User: The target is the LuxR-type helix-turn-helix domain of Bacillus subtilis YhcZ.

Target sequence: EKEKYYQLTRREKDVLTEIANGKSNKEIAAALFISEKTVKTHVSNLLAKLEVADRTQAALFAVKYN

Starting antibody Fv: VH: QVQLVQSGAEVKKPGSSVKVSCKASGGTFDKSEISWVRQAPGQGLEYLGYILTRSGLTRYNQKFKGRVTITADKSTSTAYMELSSLRSEDTAVYYCARTLLRKDDETTMAYWGQGTMVTVSS VL: DVVMTQSPLSLPVTLGQPASISCRSSQSLLDVFGNNLLYWFQQRPGQSPRRLIYKASNRSSGVPDRFSGSGSGTDFTLKISRVEAEDVGVYYCMQDLMTPFTFGQGTKLEIK

Predicted complex (target, then binder):
């Protein structure tokens, strides 16, 4: 729900936006100038906070609330 | 050297819009986060939003949702902030601030423009 | 929104004496990498803000070593070991862990 989205850090929100744009972890890392390891950490945390199973569910969440 | 130069002061009527520019030099423009911050006379600092210049990704303070638009033009190395439906309480100095996106350097809002006074009066 | 609370809001100081400004956040500013995303800015009269401290304790380039930042989690402090006339101005803390970025109310430092 909306409350889960608002609990994301600003970097988790940036990563989520790029997931919704169809980018891979490598592409997100390049776009945000961070390491792939850092991207993976943000992805893991945002999936847990949103309580969704995978990137597809996360992307759908982002389209609804971004 | 990194430098941010903003457009000049503006006087606006309530209900109108203002668009402030922020021209950046130094560093690669598309490796920037440009933030906008305002300060009403005698008051503190208030954040409006930011843009990531490479992707065009924007994020706004919800307080201003629907009234603030932040854009960037890579060809001129210039960011813009437009505030619509102006009210007297929007009278403030508007600043841009820049973060250089680098993996091994910390520059969060390290570089500030000179500020642009926007006065809203009838 | 993360609320940033500064104290004191007014700080008269004798030249050469130390000054200390407190900033408290309504939630932890510690990110998953162990960084405290807390920043201190100085605004001299008539000027744009200038970043003094980033990530709680790191001095920006060109900032005198009489300025130091400390703290973690929710409680942070800016210290000036010996106040000089040029230090007059308003000091703000800020966080960028969460959107919107939020500032403290400001602490006005004056020479008495």
């Amino acid at each position: 729900e909306k409350e889960k989205y608002y609990q994301l850090t600003r970097r988790e929100k940036d990563v989520l936006t790029e997931i919704a744009n169809g980018k891979s972890n490598k592409e997100i890392a390049a776009a945000l100038f961070i390491s792939e390891k850092t991207v993976k950490t943000h992805v893991s945390n945002l999936l847990a906070k949103l309580e969704v199973a995978d990137r597809t569910q996360a992307a759908l969440f982002a389209v609804k609330y971004n | 050297q990194v430098q941010l130069v903003q457009s000049g002061a503006e006087v606006k009527k309530p209900g109108s819009s203002v668009k402030v520019s922020c021209k950046a030099s130094g560093g690669t423009f598309d490796k920037s986060e440009i933030s906008w911050v305002r300060q009403a006379p005698g008051q503190g600092l208030e954040y409006l939003g930011y843009i990531l210049t490479r992707s065009g990704l924007t994020r706004y303070n919800q307080k201003f949702k629907g009234r603030v638009t932040i854009t960037a033009d890579k060809s001129t190395s210039t960011a813009y902030m437009e505030l619509s439906s102006l009210r007297s309480e929007d009278t403030a100095v508007y600043y841009c601030a820049r973060t250089l996106l680098r993996k091994d350097d910390e520059t969060t809002m390290a570089y500030w423009g000179q500020g642009t006074m926007v006065t809203v009066s009838s | 929104d993360v609320v940033m609370t500064q104290s004191p809001l007014s700080l008269p100081v004798t030249l050469g004496q130390p000054a200390s400004i407190s900033c408290r956040s309504s939630q932890s500013l510690l990110d998953v990498f162990g960084n405290n995303l807390l920043y201190w800015f100085q605004q001299r009269p008539g000027q744009s803000p200038r970043r003094l401290i980033y990530k709680a304790s790191n001095r920006s380039s060109g900032v005198p070593d009489r300025f130091s930042g400390s703290g973690s989690g929710t409680d942070f402090t800016l210290k000036i070991s010996r106040v000089e006339a040029e230090d007059v101005g308003v000091y703000y803390c800020m966080q960028d862990l969460m959107t919107p970025f939020t500032f403290g109310q400001g602490t006005k430092l004056e020479i008495k």

Expert: All structures and binding effects here are model predictions, so experiments might show something different.

User: Numbering each chain sequentially, what happens with leucine in place of heavy Lys31, alanine in place of heavy Lys103 and tyrosine in place of light Leu97?

Expert: Both lysines touch target Phe33, Lys103 only faintly, while Leu97 meets target Thr9 and Arg10. The design scores below the starting parent sequence. The replacements keep those partners, so the contacts offer no clear explanation.

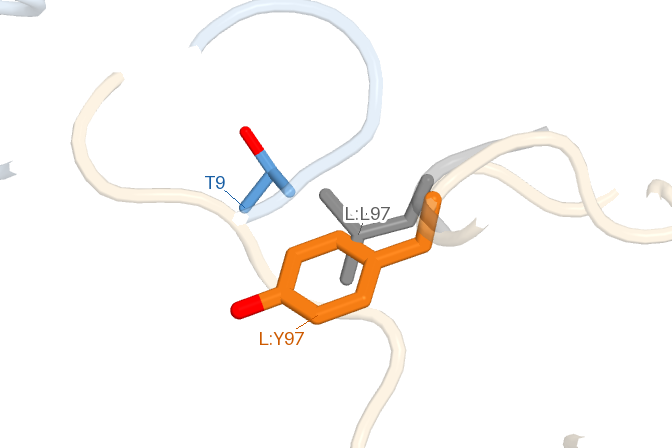
Tyrosine in place of light Leu97 beside target Thr9, with the old side chain gray, the new orange and the target blue. Here and below, any dashes link polar atoms that lie close in one sampled model; the description keeps to bonds found in a majority of the models.

User: What about phenylalanine in place of heavy Ser55, glutamine in place of light Phe33 and tyrosine again in place of light Leu97?

Expert: Ser55 grazes target Glu18 and Lys23; light Phe33 rests on target Thr38, Thr41 and His42. The prediction is about level, so the parent sequence stays. The new phenylalanine lies against target Glu18, Lys23, Glu27 and Ala31, perhaps offsetting packing the glutamine loses.

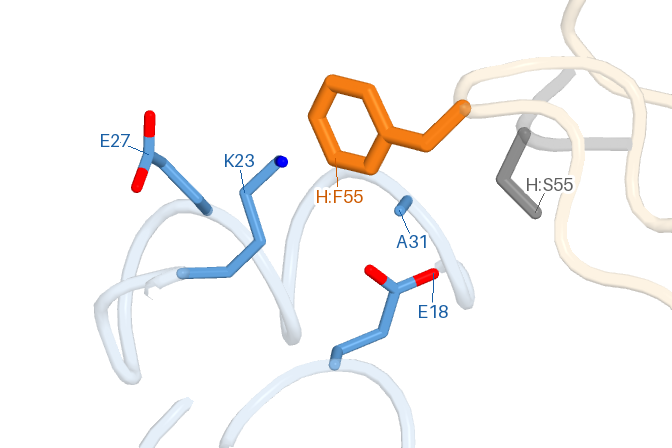
Phenylalanine in place of heavy Ser55, with target Glu18, Lys23, Glu27 and Ala31.

User: And tyrosine in place of heavy Ser55, with phenylalanine in place of light Val32?

Expert: Like Ser55, Val32 makes only glancing contact, at target Thr41 and Asn45. This design roughly ties with the parent sequence, which stays. Tyrosine meets target Lys23 and Ala31, and phenylalanine target Thr41, but lost packing around target Phe33 may cancel these gains.

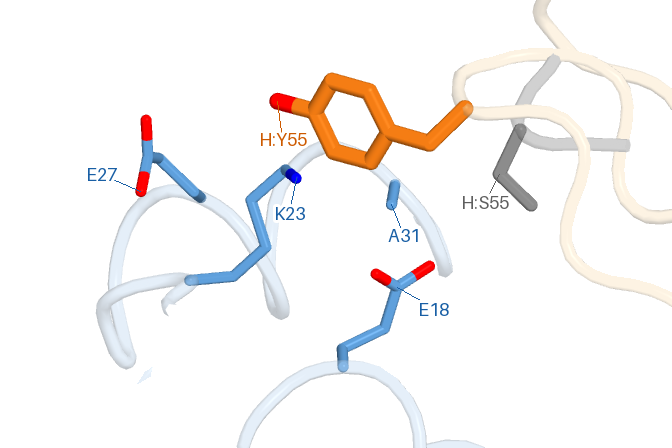
Tyrosine in place of heavy Ser55, with target Lys23 and Ala31.

User: What about isoleucine in place of heavy Lys103 and methionine in place of heavy Glu106?

Expert: Within CDR-H3, Lys103 skims target Phe33 through Ser35, and Glu106 has no steady partner. The design comes out slightly ahead in the prediction and becomes the parent sequence. Isoleucine rests on target Phe33, methionine brushes target Arg10 and Arg11, and heavy Asp104 hydrogen-bonds to the target backbone. The less polar pair may seat the loop better.

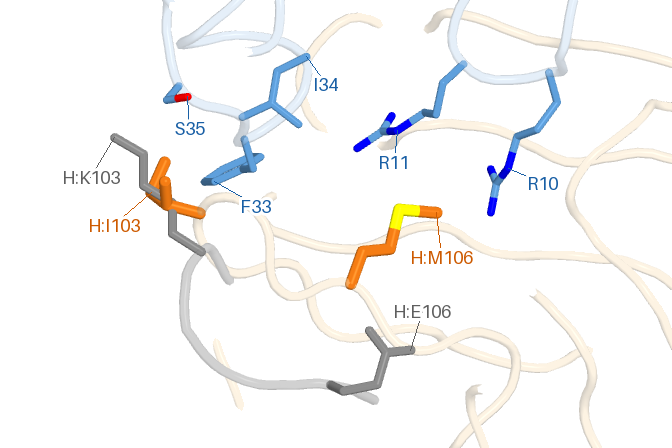
Isoleucine and methionine in place of heavy Lys103 and Glu106, with target Arg10, Arg11 and Phe33.

User: Next, leucine in place of heavy Arg54 and aspartate in place of light Ser60?

Expert: Arg54 lies against target Phe33, while Ser60 lacks stable contact. This design slightly outperforms the parent sequence in silico and replaces it. Leucine keeps that packing, aspartate finds no partner, and heavy Met106 settles against target Arg11. Leucine may suit the aromatic ring, but neither substitution is isolated.

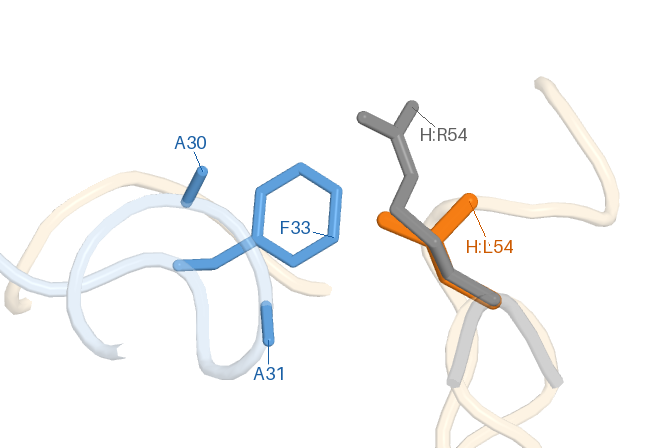
Leucine in place of heavy Arg54, with target Ala30, Ala31 and Phe33.

User: How about arginine in place of heavy Lys31, isoleucine in place of heavy Leu52 and arginine in place of light Leu37?

Expert: Lys31 touches target Phe33, Leu52 grazes target Arg11, Asp14 and Leu32, and Leu37 has no lasting contact. The design scores above the parent sequence, and all three substitutions carry forward. Heavy Arg31 stays on target Phe33, isoleucine now also brushes that ring, and heavy Tyr50 gains a hydrogen bond to target Arg10, which loses others. The benefit may be indirect.

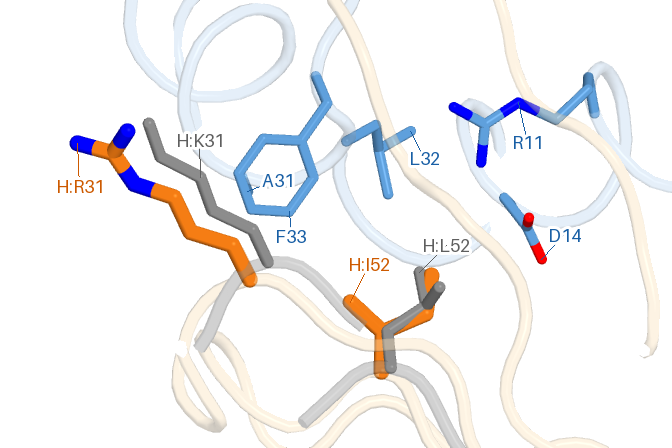
Isoleucine and arginine in place of heavy Leu52 and Lys31, with target Asp14, Leu32 and Phe33.

User: And serine in place of heavy Asp30, with leucine in place of heavy Met106?

Expert: Asp30 skims target Phe33; Met106 lies along target Arg10 and Arg11. The prediction hardly moves, and the parent sequence stays. Both replacements keep those contacts, suggesting leucine can stand in for methionine.

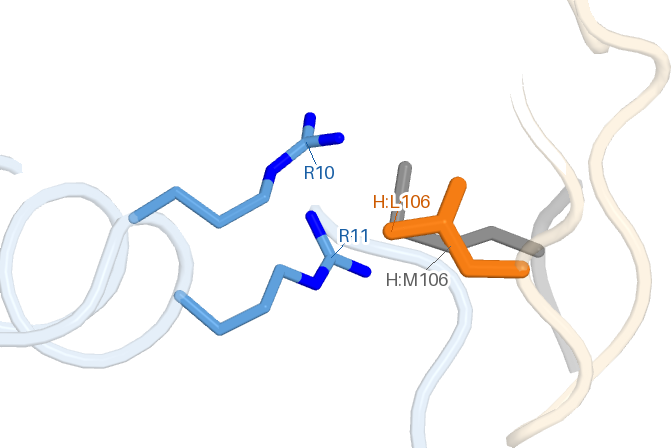
Leucine in place of heavy Met106, with target Arg10 and Arg11.

User: What about methionine in place of heavy Glu33 and lysine in place of heavy Leu57?

Expert: Glu33 forms a salt bridge with target Arg10, and Leu57 covers target Asp14, Thr17 and Glu18. The design scores far below the parent sequence. Its placement is too uncertain to assign contacts, though losing a charge pair and nonpolar packing together is a plausible cause.

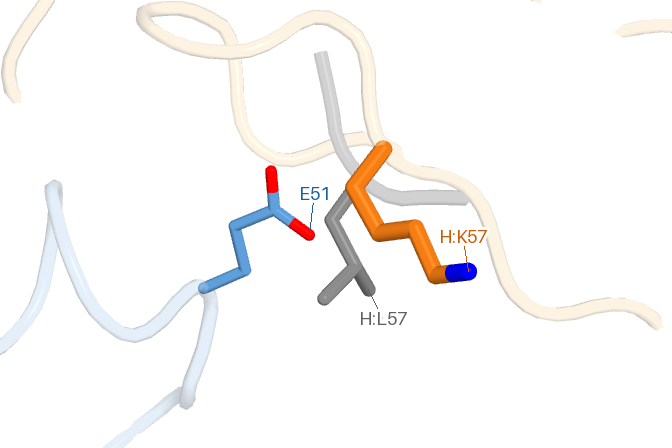
Lysine in place of heavy Leu57, with target Glu51 and the old binder overlaid on the new pose.

User: Suppose the heavy chain has leucine in place of Arg31, lysine in place of Ser55 and tryptophan in place of Arg59?

Expert: Arg31 meets target Phe33 and Ser55 is peripheral, while Arg59 pairs with target Asp14 and hydrogen-bonds to target Tyr5, Lys13 and Thr17. In silico, this design underperforms by a wide margin. No reliable pose emerges, possibly because tryptophan cannot reproduce arginine's polar network.

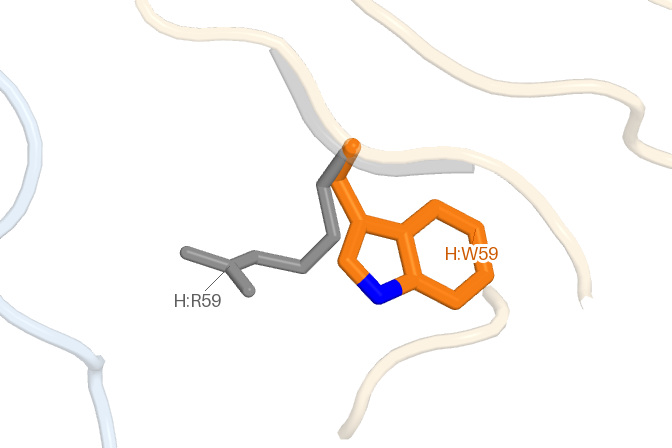
Tryptophan in place of heavy Arg59, with the old binder overlaid on the new pose.

User: Also in the heavy chain, what about arginine in place of Leu54, lysine in place of Arg102 and glutamine in place of Met106?

Expert: Leu54 and, faintly, Arg102 touch target Phe33; Met106 meets target Arg10 and Arg11. The design scores about even, leaving the parent sequence in place. Glutamine hydrogen-bonds to target Arg11 and the backbone of target Leu32 and Phe33, perhaps compensating for methionine's packing.

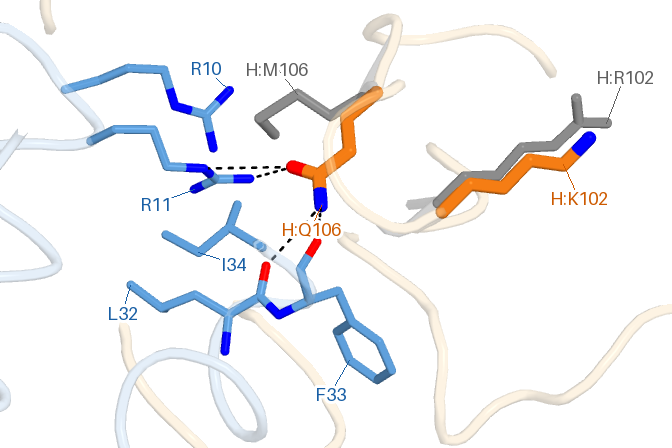
Glutamine and lysine in place of heavy Met106 and Arg102, with target Arg11, Leu32 and Phe33.

User: And methionine in place of heavy Arg102, with tryptophan in place of light Thr99?

Expert: Arg102 grazes target Phe33, while Thr99 touches target Arg10 and hydrogen-bonds to target Lys13. This design comes out far behind in the prediction. Methionine keeps the faint contact, but tryptophan loses the hydrogen bonds, and others vanish elsewhere. Its bulk may disturb the fit.

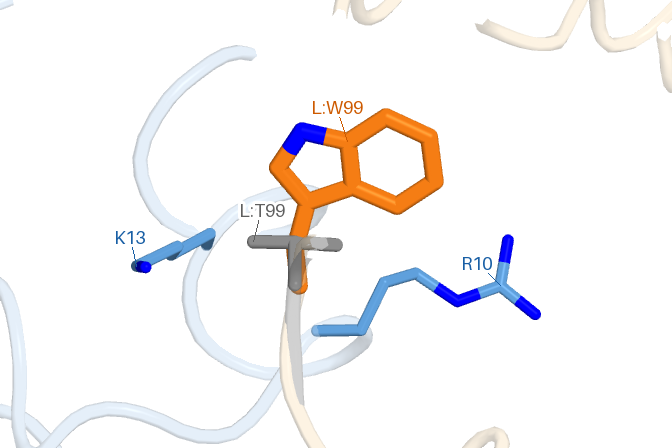
Tryptophan in place of light Thr99, with target Arg10 and Lys13.

User: How about isoleucine in place of heavy Ser55 and aspartate in place of light Leu97?

Expert: Ser55 skims target Glu18, Lys23 and Ala31; Leu97 rests on target Thr9. The design scores slightly below the parent sequence. Isoleucine settles on target Ala31, while aspartate keeps a backbone bond to target Arg10 but loses leucine's packing, a possible cause.

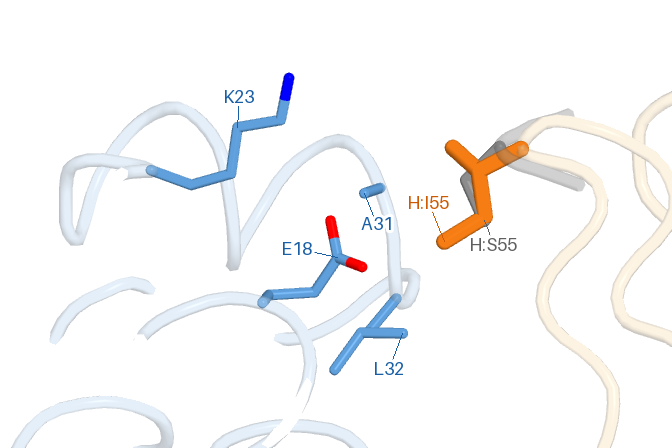
Isoleucine in place of heavy Ser55, with target Glu18, Lys23 and Ala31.

User: What about arginine in place of heavy Leu57 and leucine in place of light Val32?

Expert: Leu57 covers target Asp14, Thr17 and Glu18, and Val32 now meets target His42. The design underperforms slightly in silico. The new leucine keeps valine's contact. Arginine pairs with target Glu18 but approaches target Lys23, where repulsion may offset the salt bridge.

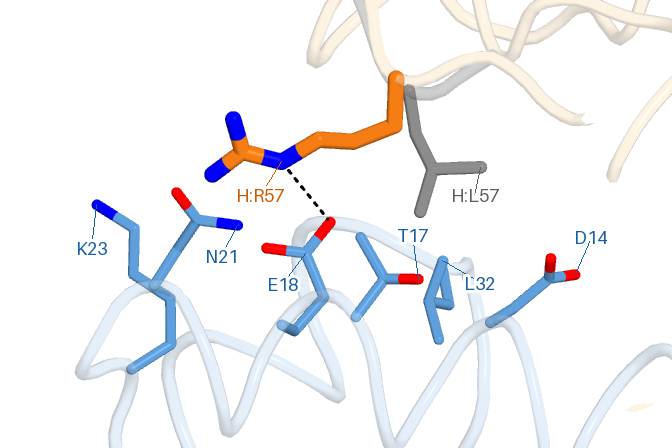
Arginine in place of heavy Leu57, with target Thr17, Glu18 and Lys23.

User: And lysine in place of heavy Ser55, arginine in place of heavy Leu101 and glutamine in place of light Val32?

Expert: Ser55 is peripheral, Leu101 lies against target Phe33, and Val32 against target His42. The prediction puts this design far behind. Lysine meets target Ala31 and glutamine hydrogen-bonds to target His42 and Asn45, but arginine brings positive charge near target Arg11, which may outweigh those gains.

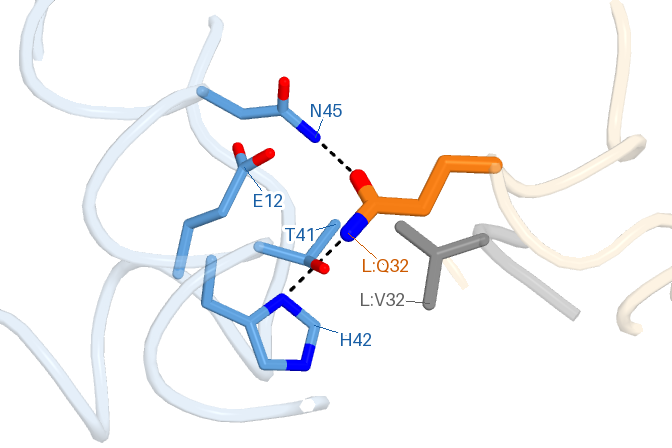
Glutamine in place of light Val32, with target Thr41, His42 and Asn45.

User: What about tryptophan in place of heavy Met106, with aspartate in place of both light Met98 and light Phe101?

Expert: Met106 and Phe101 both touch target Arg10, and Met98 spans target Gln7 through Thr9. The design scores far below the parent sequence. Light Asp101 gains a salt bridge to target Arg10, but light Asp98 makes only faint contact and tryptophan keeps just target Arg11. The added charge probably cannot repay the lost packing.

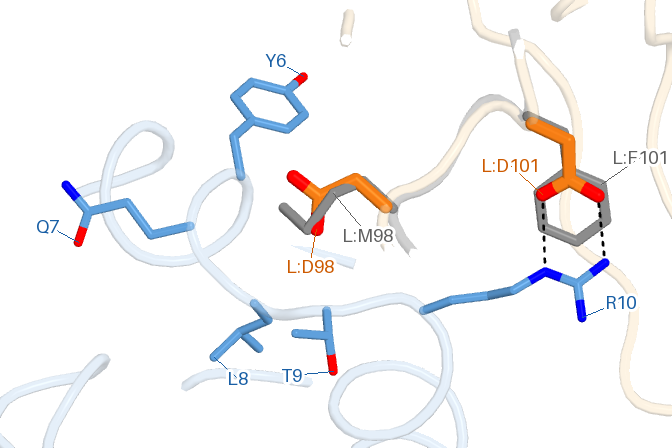
Aspartate in place of light Met98 and Phe101, with target Tyr6 through Arg10.

User: Which design is best overall?

Expert: The one carrying heavy Arg31, Ile52, Leu54, Ile103 and Met106 with light Arg37 and Asp60. It far outperforms the start in silico, with a confidently predicted interface.

Its sequence: VH: QVQLVQSGAEVKKPGSSVKVSCKASGGTFDRSEISWVRQAPGQGLEYLGYIITLSGLTRYNQKFKGRVTITADKSTSTAYMELSSLRSEDTAVYYCARTLLRIDDMTTMAYWGQGTMVTVSS VL: DVVMTQSPLSLPVTLGQPASISCRSSQSLLDVFGNNRLYWFQQRPGQSPRRLIYKASNRDSGVPDRFSGSGSGTDFTLKISRVEAEDVGVYYCMQDLMTPFTFGQGTKLEIK

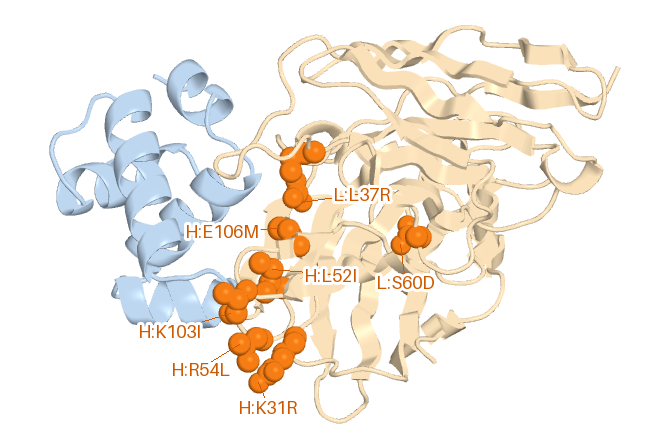
The final complex, with the target pale blue, the binder pale orange and substituted side chains as orange spheres.

User: What does this target want from a binder?

Expert: The predictions favor largely nonpolar packing around target Phe33, from heavy Leu101, Ile103 and position 54, where arginine is also tolerated. Around target Arg10 they favor acidic heavy Glu33, aromatic heavy Tyr50 and light Phe101, and methionine, leucine or glutamine at heavy 106. Heavy Arg59 and the small, polar light Thr99 supply hydrogen bonds around target Lys13, and heavy Asp104 does so around target Ser35. Heavy Leu57, light Leu97 and light Met98 add hydrophobic cover.

Because substitutions come in groups, individual effects remain inferences. Still, the predictions argue against charges at heavy 57 and 101 or light 97, 98 and 101, against removing heavy Glu33, and against bulky rings at heavy 59 or light 99.